# Substitutions in a minibinder against a Gemmataceae SMI1/KNR4 family protein

The target is an SMI1/KNR4 family protein from Gemmataceae: MGAEIWDVNRFGPLTEDRLVAFESELGASFPDEYRAFLLQHNGGVPNRGTFNIPGEDGGERPFHCFFALHDAPWNDSTPEGSQGFPLQAALADFRADGGPAEVLPVGKDWSGSYVCVGLAGNDRGQVLYYDHGTEQLVRLADSLAAFVAGLREP

The starting design is a helical minibinder of 87 residues: SEYERIEEFFFPYLRWFLKFYAKDGKKYSPRERRKILDEVADNLYYQVYLIAKYDLGIDDEEFIKDIQAEFRDILLDAIREYLEEAR

The two are predicted to dock like this:
């Protein structure tokens, strides 16, 4: 029984042209799996939400949502609007929180820390966790599909 | 009932949150703890919507908003009680 992703394409499906424009702005291409995920789901919330941070006592985290890439207006002062926080804004916050250039934040947990994909090197296409309070990166999964498949009910 | 199903999701996440604050909250500054509190509140509010819509199949958006408001009040009361006990 695999995870289902709800509320996909909430701000409309992502076009190839918009994605290419963002990659140009980023200065890096997305790993193929994440690229395909974003074109298909553009955001969304898995119906199973918990993962473990390896090697951490009490490391269970509820995953919240994947960021959508969109230019539609959003309102971060309401709960419905805050769930539409766009990928480019999340990236800006991630970098301001000390997020390393080698990873892209693709979603967040309930504590406001980031689930990321590797953009370069040996971590490319892997899923990593960035704790905004400790500024540490930890590998979660070898691929986005493996990360989603490993999510559990709370 | 719809409330019962939503509670099956809501209370485990609320319990996770309270444990997180008790065990790991001190590694964060007061500003970061406030951001986490706001994030958890937003997430629980939105999770109620998702369960109502996608798990229960409720089509009435105004009814979902009423359910969301009730669970948000439960959340806020639980947080206030926790913080008063922590004083």
């Amino acid at each position: 029984m695999g995870a289902e992703i709800w509320d996909v394409n909430r701000f409309g499906p992502l076009t190839e042209d918009r994605l290419v424009a963002f990659e140009s702005e980023l200065g890096a291409s997305f790993p193929d799996e994440y690229r395909a995920f974003l074109l298909q789901h553009n955001g969304g919330v898995p119906n199973r939400g918990t993962f473990n941070i390896p090697g951490e006592d009490g490391g269970e985290r509820p995953f919240h949502c994947f960021f959508a890439l969109h230019d539609a207006p959003w309102n971060d002062s309401t709960p419905e609007g805050s769930q539409g926080f766009p990928l480019q804004a999340a990236l800006a916050d991630f970098r301001a929180d000390g997020g390393p250039a080698e990873v892209l934040p693709v979603g967040k947990d309930w504590s406001g820390s980031y689930v990321c994909v590797g953009l370069a090197g040996n971590d490319r296409g892997q899923v990593l966790y960035y704790d905004h309070g400790t500024e540490q990166l930890v590998r979660l999964a070898d691929s986005l599909a493996a990360f989603v498949a490993g999510l559990r009910e709370p | 009932s719809e409330y019962e199903r939503i509670e099956e999701f809501f209370f485990p996440y609320l319990r996770w949150f309270l444990k997180f604050y008790a065990k790991d909250g001190k590694k964060y500054s007061p500003r970061e703890r406030r951001k986490i509190l706001d994030e958890v509140a937003d997430n629980l509010y939105y999770q109620v919507y998702l369960i109502a819509k996608y798990d229960l199949g409720i089509d009435d958006e105004e009814f979902i908003k009423d359910i969301q408001a009730e669970f948000r009040d439960i959340l806020l009361d639980a947080i206030r009680e926790y913080l008063e006990e922590a004083r």

The site is built mostly from loops and strands. Target W110 lies against binder Y13 from helix 1 and binder N43, L44 and Q47 from helix 2. Helix 1 also covers target R61, P62 and P154, while helix 2 runs past target K108 and H64 and the loop bearing P79 to reach W6 and D7.

All structures and binding outcomes here are computed, and none has been measured in an experiment. Each trial modifies the best design so far, called the working design, and is compared with it.

## Trial 1: D42F and Q68K

Set against the starting design, the D42F and Q68K variant is predicted to bind far worse, and it is dropped. Binder D42 in helix 2 originally grazes target P79, S82 and Q83, and binder Q68 in helix 3 just reaches target E80. The variant cannot be placed reliably on the target. A phenyl ring may crowd this loop, but the two substitutions cannot be judged separately.

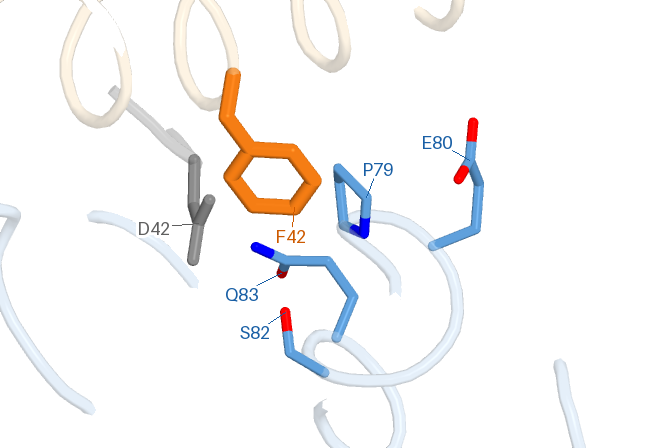
D42F near target P79, E80, S82 and Q83, with the old side chain gray, the new one orange and target residues blue. Dashes in these pictures mark polar contacts in a single prediction; the text follows the consensus of the predictions, so the two can differ.

## Trial 2: F20W

In the F20W variant, predicted recognition of the target is essentially unchanged. Binder F20 in helix 1 brushes target R61 and S111, whereas the larger indole finds no consistent partner. Elsewhere, binder Y54 loses its hydrogen bond to target D7. The extra aromatic surface appears to go unused, and F20 stays.

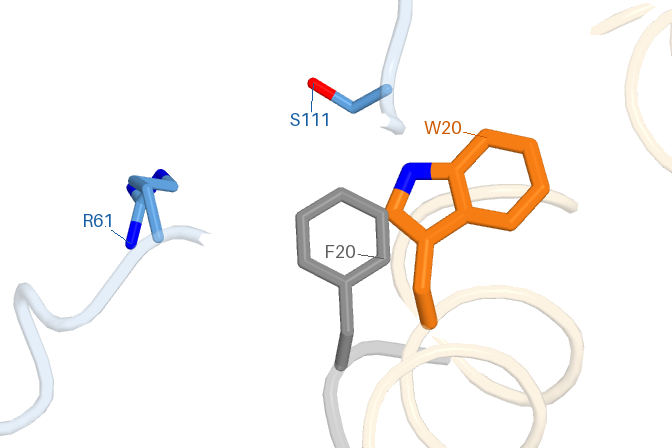
F20W with target R61 and S111.

## Trial 3: K35R

With K35R, the computed affinity of the binder for the target rises. The lysine, in helix 2, has no lasting target contact, but arginine forms a salt bridge with target D97 and lies against target H132. Its broad, flat guanidinium group probably suits both a carboxylate and a ring. Nearby, binder E32 gains contacts with target H132 and G133, and binder Y28 with target T134. K35R enters the working design.

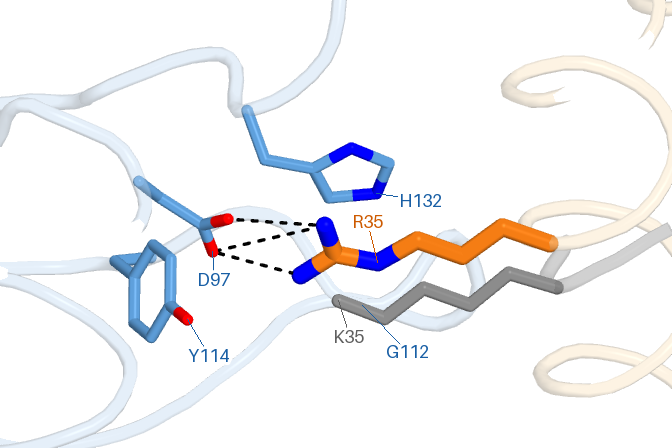
K35R with target D97, G112, Y114 and H132.

## Trial 4: E32Q and L44Y

Compared with the working design, the E32Q and L44Y variant is predicted to bind about equally well. Both positions are in helix 2. Binder residue 32 stays against target G133, exchanging a hydrogen bond to target H132 for one to the G133 backbone. Tyrosine at binder position 44 rests on target W110, as leucine does. Hydrogen bonds appear from binder R35 to target Y114 and from binder Y45 to target E80, without net benefit. Neither substitution is kept.

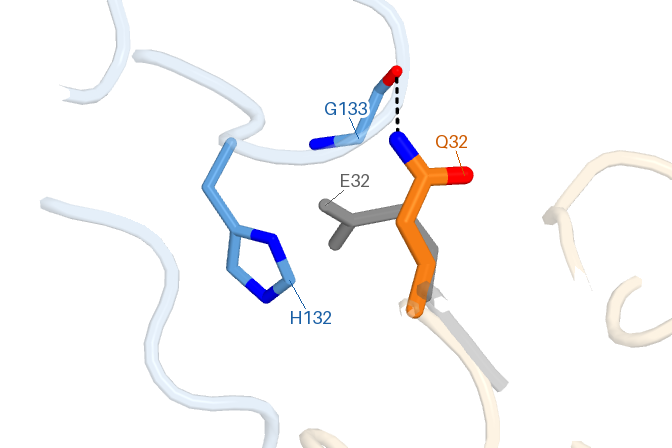
E32Q with target H132 and G133.

## Trial 5: L14I

In the L14I variant, modelled recognition of the target is better. Neither side chain at this helix 1 position touches the target consistently, so direct contacts do not explain the gain. Binder K23 acquires a salt bridge with target D57, while binder N43 leaves target W110, which may reflect a shift in how the helices sit. L14I is carried forward.

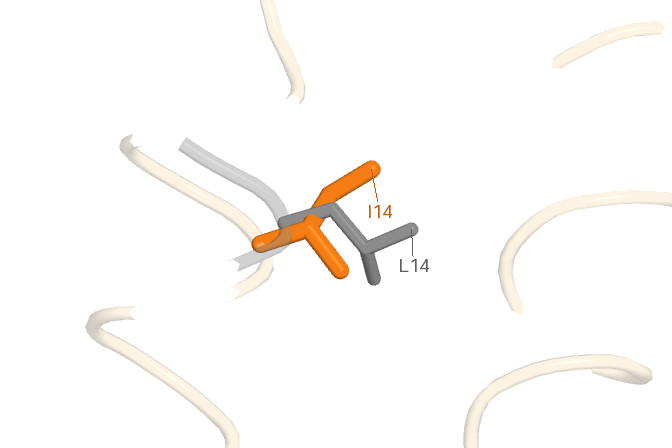
L14I, with no target residue close enough to be drawn.

## Trial 6: Y13E and D42N

With Y13E and D42N, predicted affinity falls, and the pair is set aside. Binder Y13 spans target P62, W110 and P154; glutamate loses P154 and puts a charge against largely nonpolar rings. Binder residue 42 keeps its backbone hydrogen bond to target Q83 but no longer rests on target P79. Either substitution could contribute to the loss.

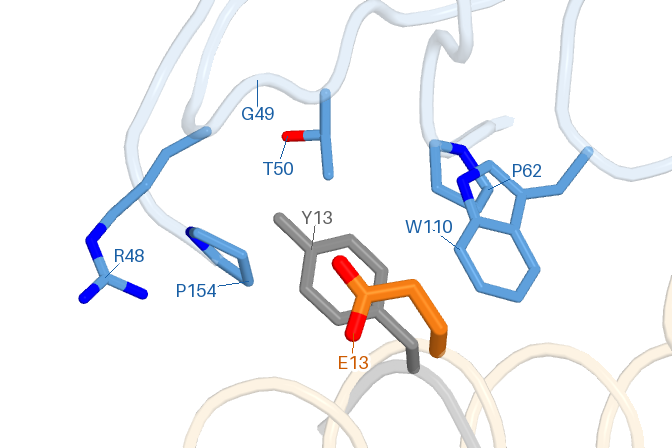
Y13E with target residues including P62, W110 and P154.

## Trial 7: Y46A

Weighed against the working design, the Y46A variant is computed to bind worse. Binder Y46 in helix 2 hydrogen bonds to target D7 and lies against target H64 and Q83, whereas alanine touches only target G81. Hydrogen bonds from binder D42 to target Q83 and from binder N43 to target K108 also disappear. In this version of the design, the ring may help support neighbouring contacts. Y46 stays.

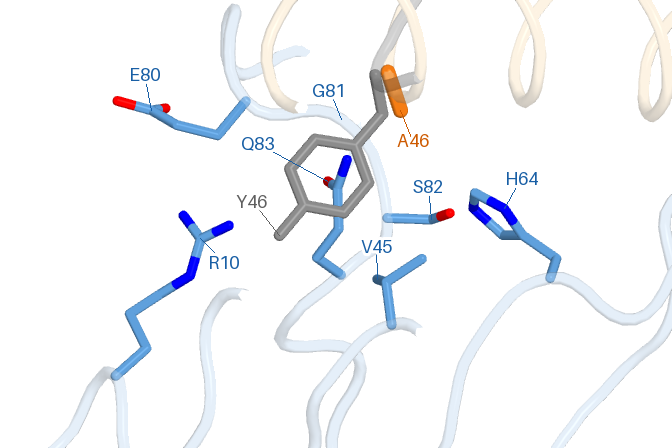
Y46A with target residues including H64, G81 and Q83.

## Trial 8: N43A and I51F

In the N43A and I51F variant, recognition of the target is predicted to improve. Binder N43 hydrogen bonds to target H64, K108 and the W110 backbone. Alanine gives these up and fits against target H64 and W110. Burying an amide costs it its water, so a methyl group may be the cheaper occupant. Farther along helix 2, binder residue 51 only skims target W6, before and after. Both substitutions join the working design, with the credit unresolved.

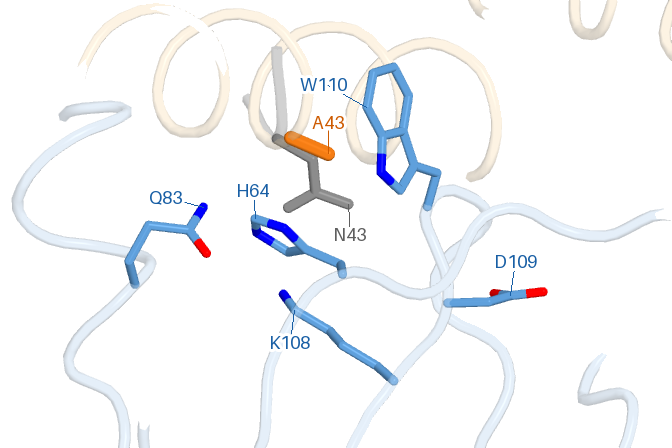
N43A with target H64, Q83, K108, D109 and W110.

## Trial 9: E39N

With E39N, modelled affinity stays about where it was. At this helix 2 position, asparagine preserves contact with target S111 and G112 but gives up the salt bridge to target K108. That ion pair may be worth little, or its loss may be offset as binder D24 moves away from the like charge of target E56. The working design retains E39.

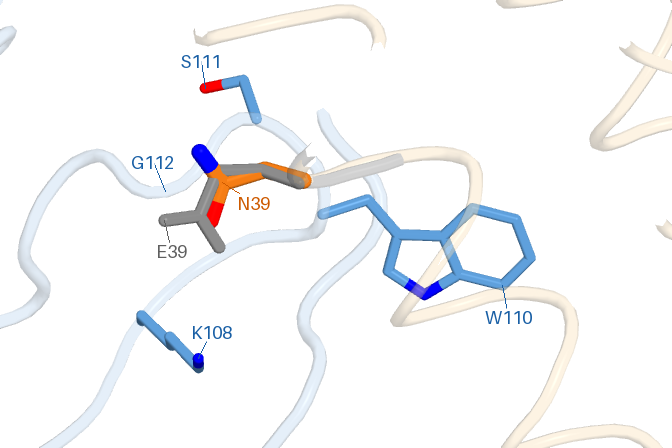
E39N with target K108, W110, S111 and G112.

## Trial 10: Y13W and Q47I

Against the working design, the Y13W and Q47I variant is predicted to bind far worse, and it is discarded. Beforehand, both binder residues touch target W110, with Y13 also covering target P62 and P154, and Q47 hydrogen bonding to the side chain and backbone of target H64. No trustworthy arrangement emerges for the variant. Isoleucine cannot supply those bonds and tryptophan may be too bulky, but their separate effects are unknown.

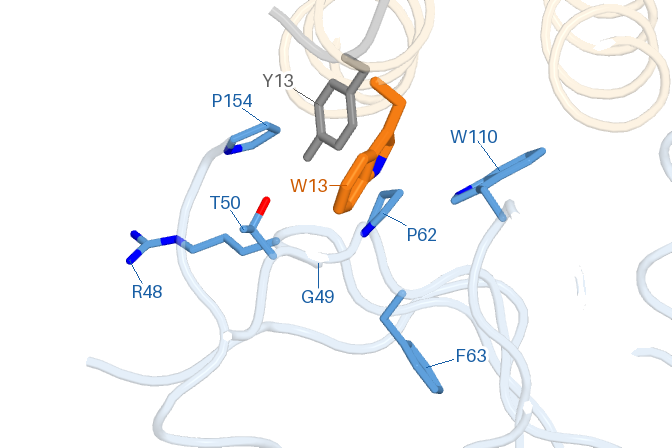
Y13W with target residues including P62, W110 and P154.

## Trial 11: D55N

In the D55N variant, computed recognition of the target is intact but no better. Acid and amide both lean on target W6 from helix 2, suggesting that charge matters little here. A new hydrogen bond from binder Y46 to target R10 brings no evident advantage, and D55 remains.

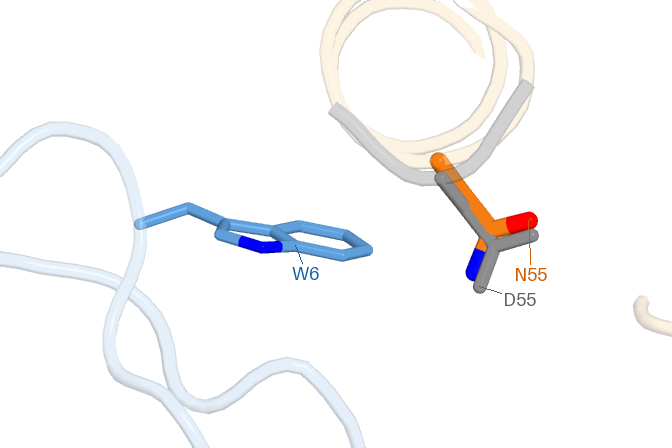
D55N with target W6.

## Trial 12: D42N

With D42N alone, expected affinity falls. Binder D42 sits against target P79, while asparagine only grazes target P79 and S82. Binder Y46 and Q47 also lose contacts with target H64. Since the two side chains are similar in size, the carboxylate's charge or hydrogen bonding preferences may help seat helix 2. D42 is retained, and the loss in trial 6 cannot simply be assigned to Y13E.

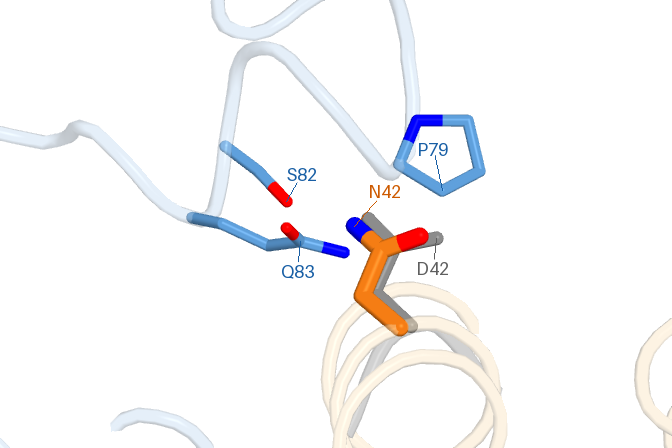
D42N with target P79, S82 and Q83.

## Trial 13: W16V and V40S

Compared with the working design, the W16V and V40S variant is predicted to bind better. In helix 1, valine loses the indole's hydrogen bond to the backbone of target E60, but keeps target R61 and P62 and adds packing against target T50, E60 and P154. In helix 2, serine preserves valine's contact and backbone hydrogen bond with target W110.

Binder Y13 shifts from target P62 to G49 and T50, binder I14 reaches target W110, and binder K27 is no longer near the like charge of target R61. Helix 1 may settle more comfortably with less bulk, though neither substitution is tested alone. Both are carried forward.

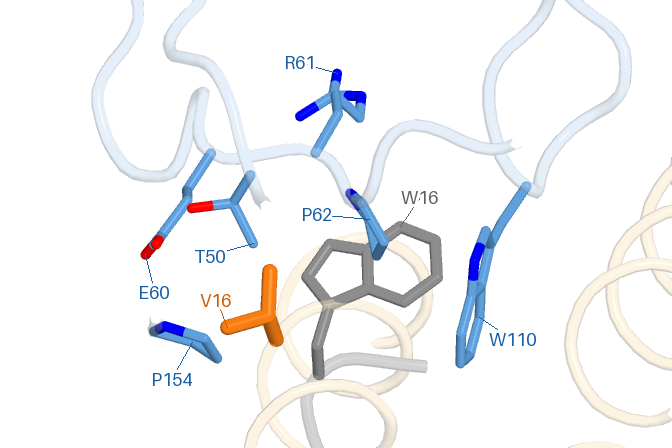
W16V with target T50, E60, R61, P62, W110 and P154.

## Trial 14: L44A

In the L44A variant, predicted recognition of the target is poorer. Alanine still touches target W110, but presumably covers less of the indole than leucine does. Binder F10 and Q47 gain contacts with that tryptophan, while Q47 loses its packing against target H64. L44 stays.

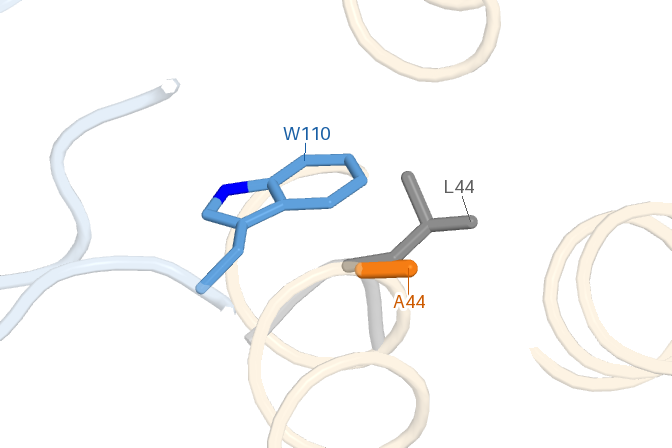
L44A with target W110.

## Trial 15: L44A and Y49F

With L44A and Y49F, computed affinity falls, and neither is adopted. Binder A44 again touches target W110. Removing the hydroxyl from binder Y49 in helix 2 ends its steady contact with target P79. Because L44A is unfavorable alone, the effect of Y49F is uncertain.

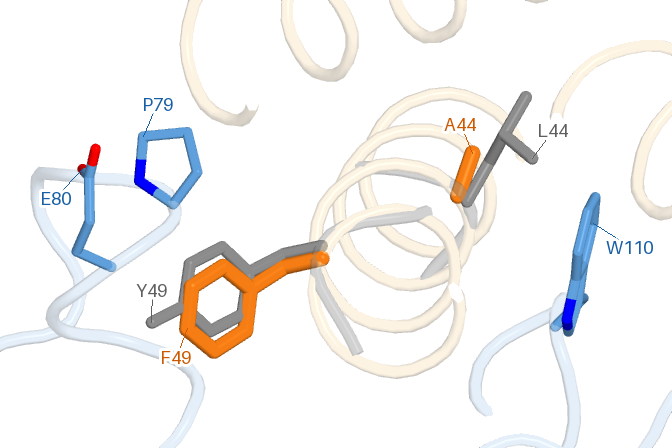
L44A and Y49F with target P79, E80 and W110.

## Trial 16: Y46A

Set against the present working design, the Y46A variant is predicted to bind about equally well. The tyrosine's hydrogen bond to target D7 and packing against target V45, E80 and Q83 give way to glancing contacts with target H64, P79 and S82. New hydrogen bonds from binder Q47 to target W110 and from binder Q68 to the backbone of target P79 may compensate. The contrast with trial 7 suggests that the value of this ring depends on its surroundings. Y46A is not kept.

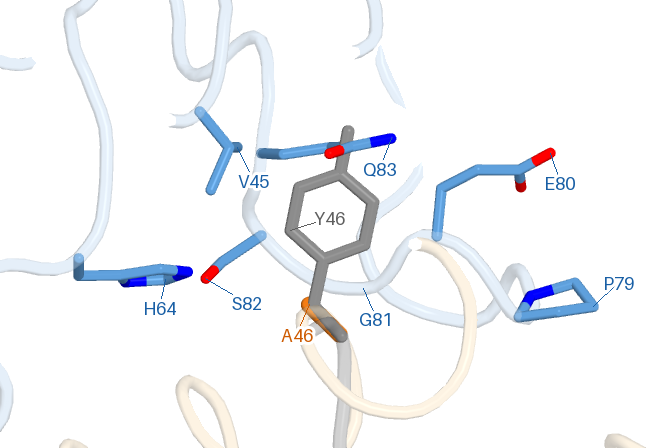
Y46A with target residues including V45, H64, P79, S82 and Q83.

## The final design

The best design overall carries L14I, W16V, K35R, V40S, N43A and I51F. It is predicted to bind far better than the starting design, with a confidently modelled interface.

Its sequence is: SEYERIEEFFFPYIRVFLKFYAKDGKKYSPRERRRILDESADALYYQVYLFAKYDLGIDDEEFIKDIQAEFRDILLDAIREYLEEAR

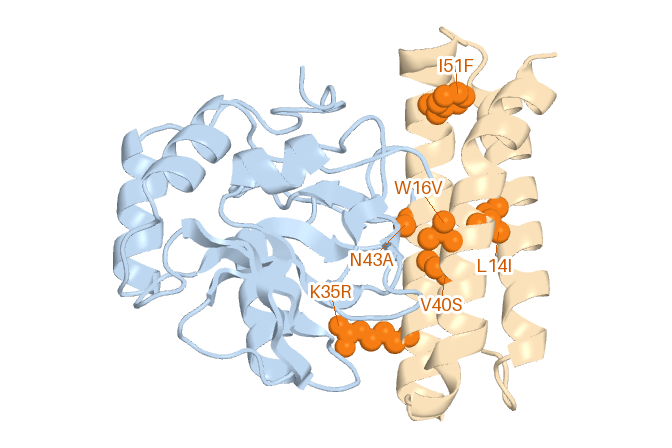
The whole final complex, with the target pale blue, the binder pale orange and side chains that differ from the start as orange spheres.

## What this target wants from a binder

The predictions favor a largely nonpolar cradle for target W110, formed by binder Y13, I14, F17, A43 and L44, with a backbone hydrogen bond from binder S40. Binder position 44 appears to need bulk, since leucine or tyrosine serves and alanine falls short. Among polar binder residues, they favor arginine at 35, facing target D97 and H132, and aspartate at 42, beside the target's P79 loop.

Small side chains at binder positions 16, 40 and 43 are favored, though only paired substitutions support this. Binder Y13 and Q47, the latter bonding to the backbone of target F63 and H64, are best preserved, with the same caveat. Binder positions 20, 32, 39 and 55 tolerate the alternatives tried.

The models argue against trimming binder L44, replacing D42, or combining Y13W with Q47I. Removing binder Y46 lowers predicted binding in one setting and is neutral in another, so a contact is worth reassessing whenever its neighbours change.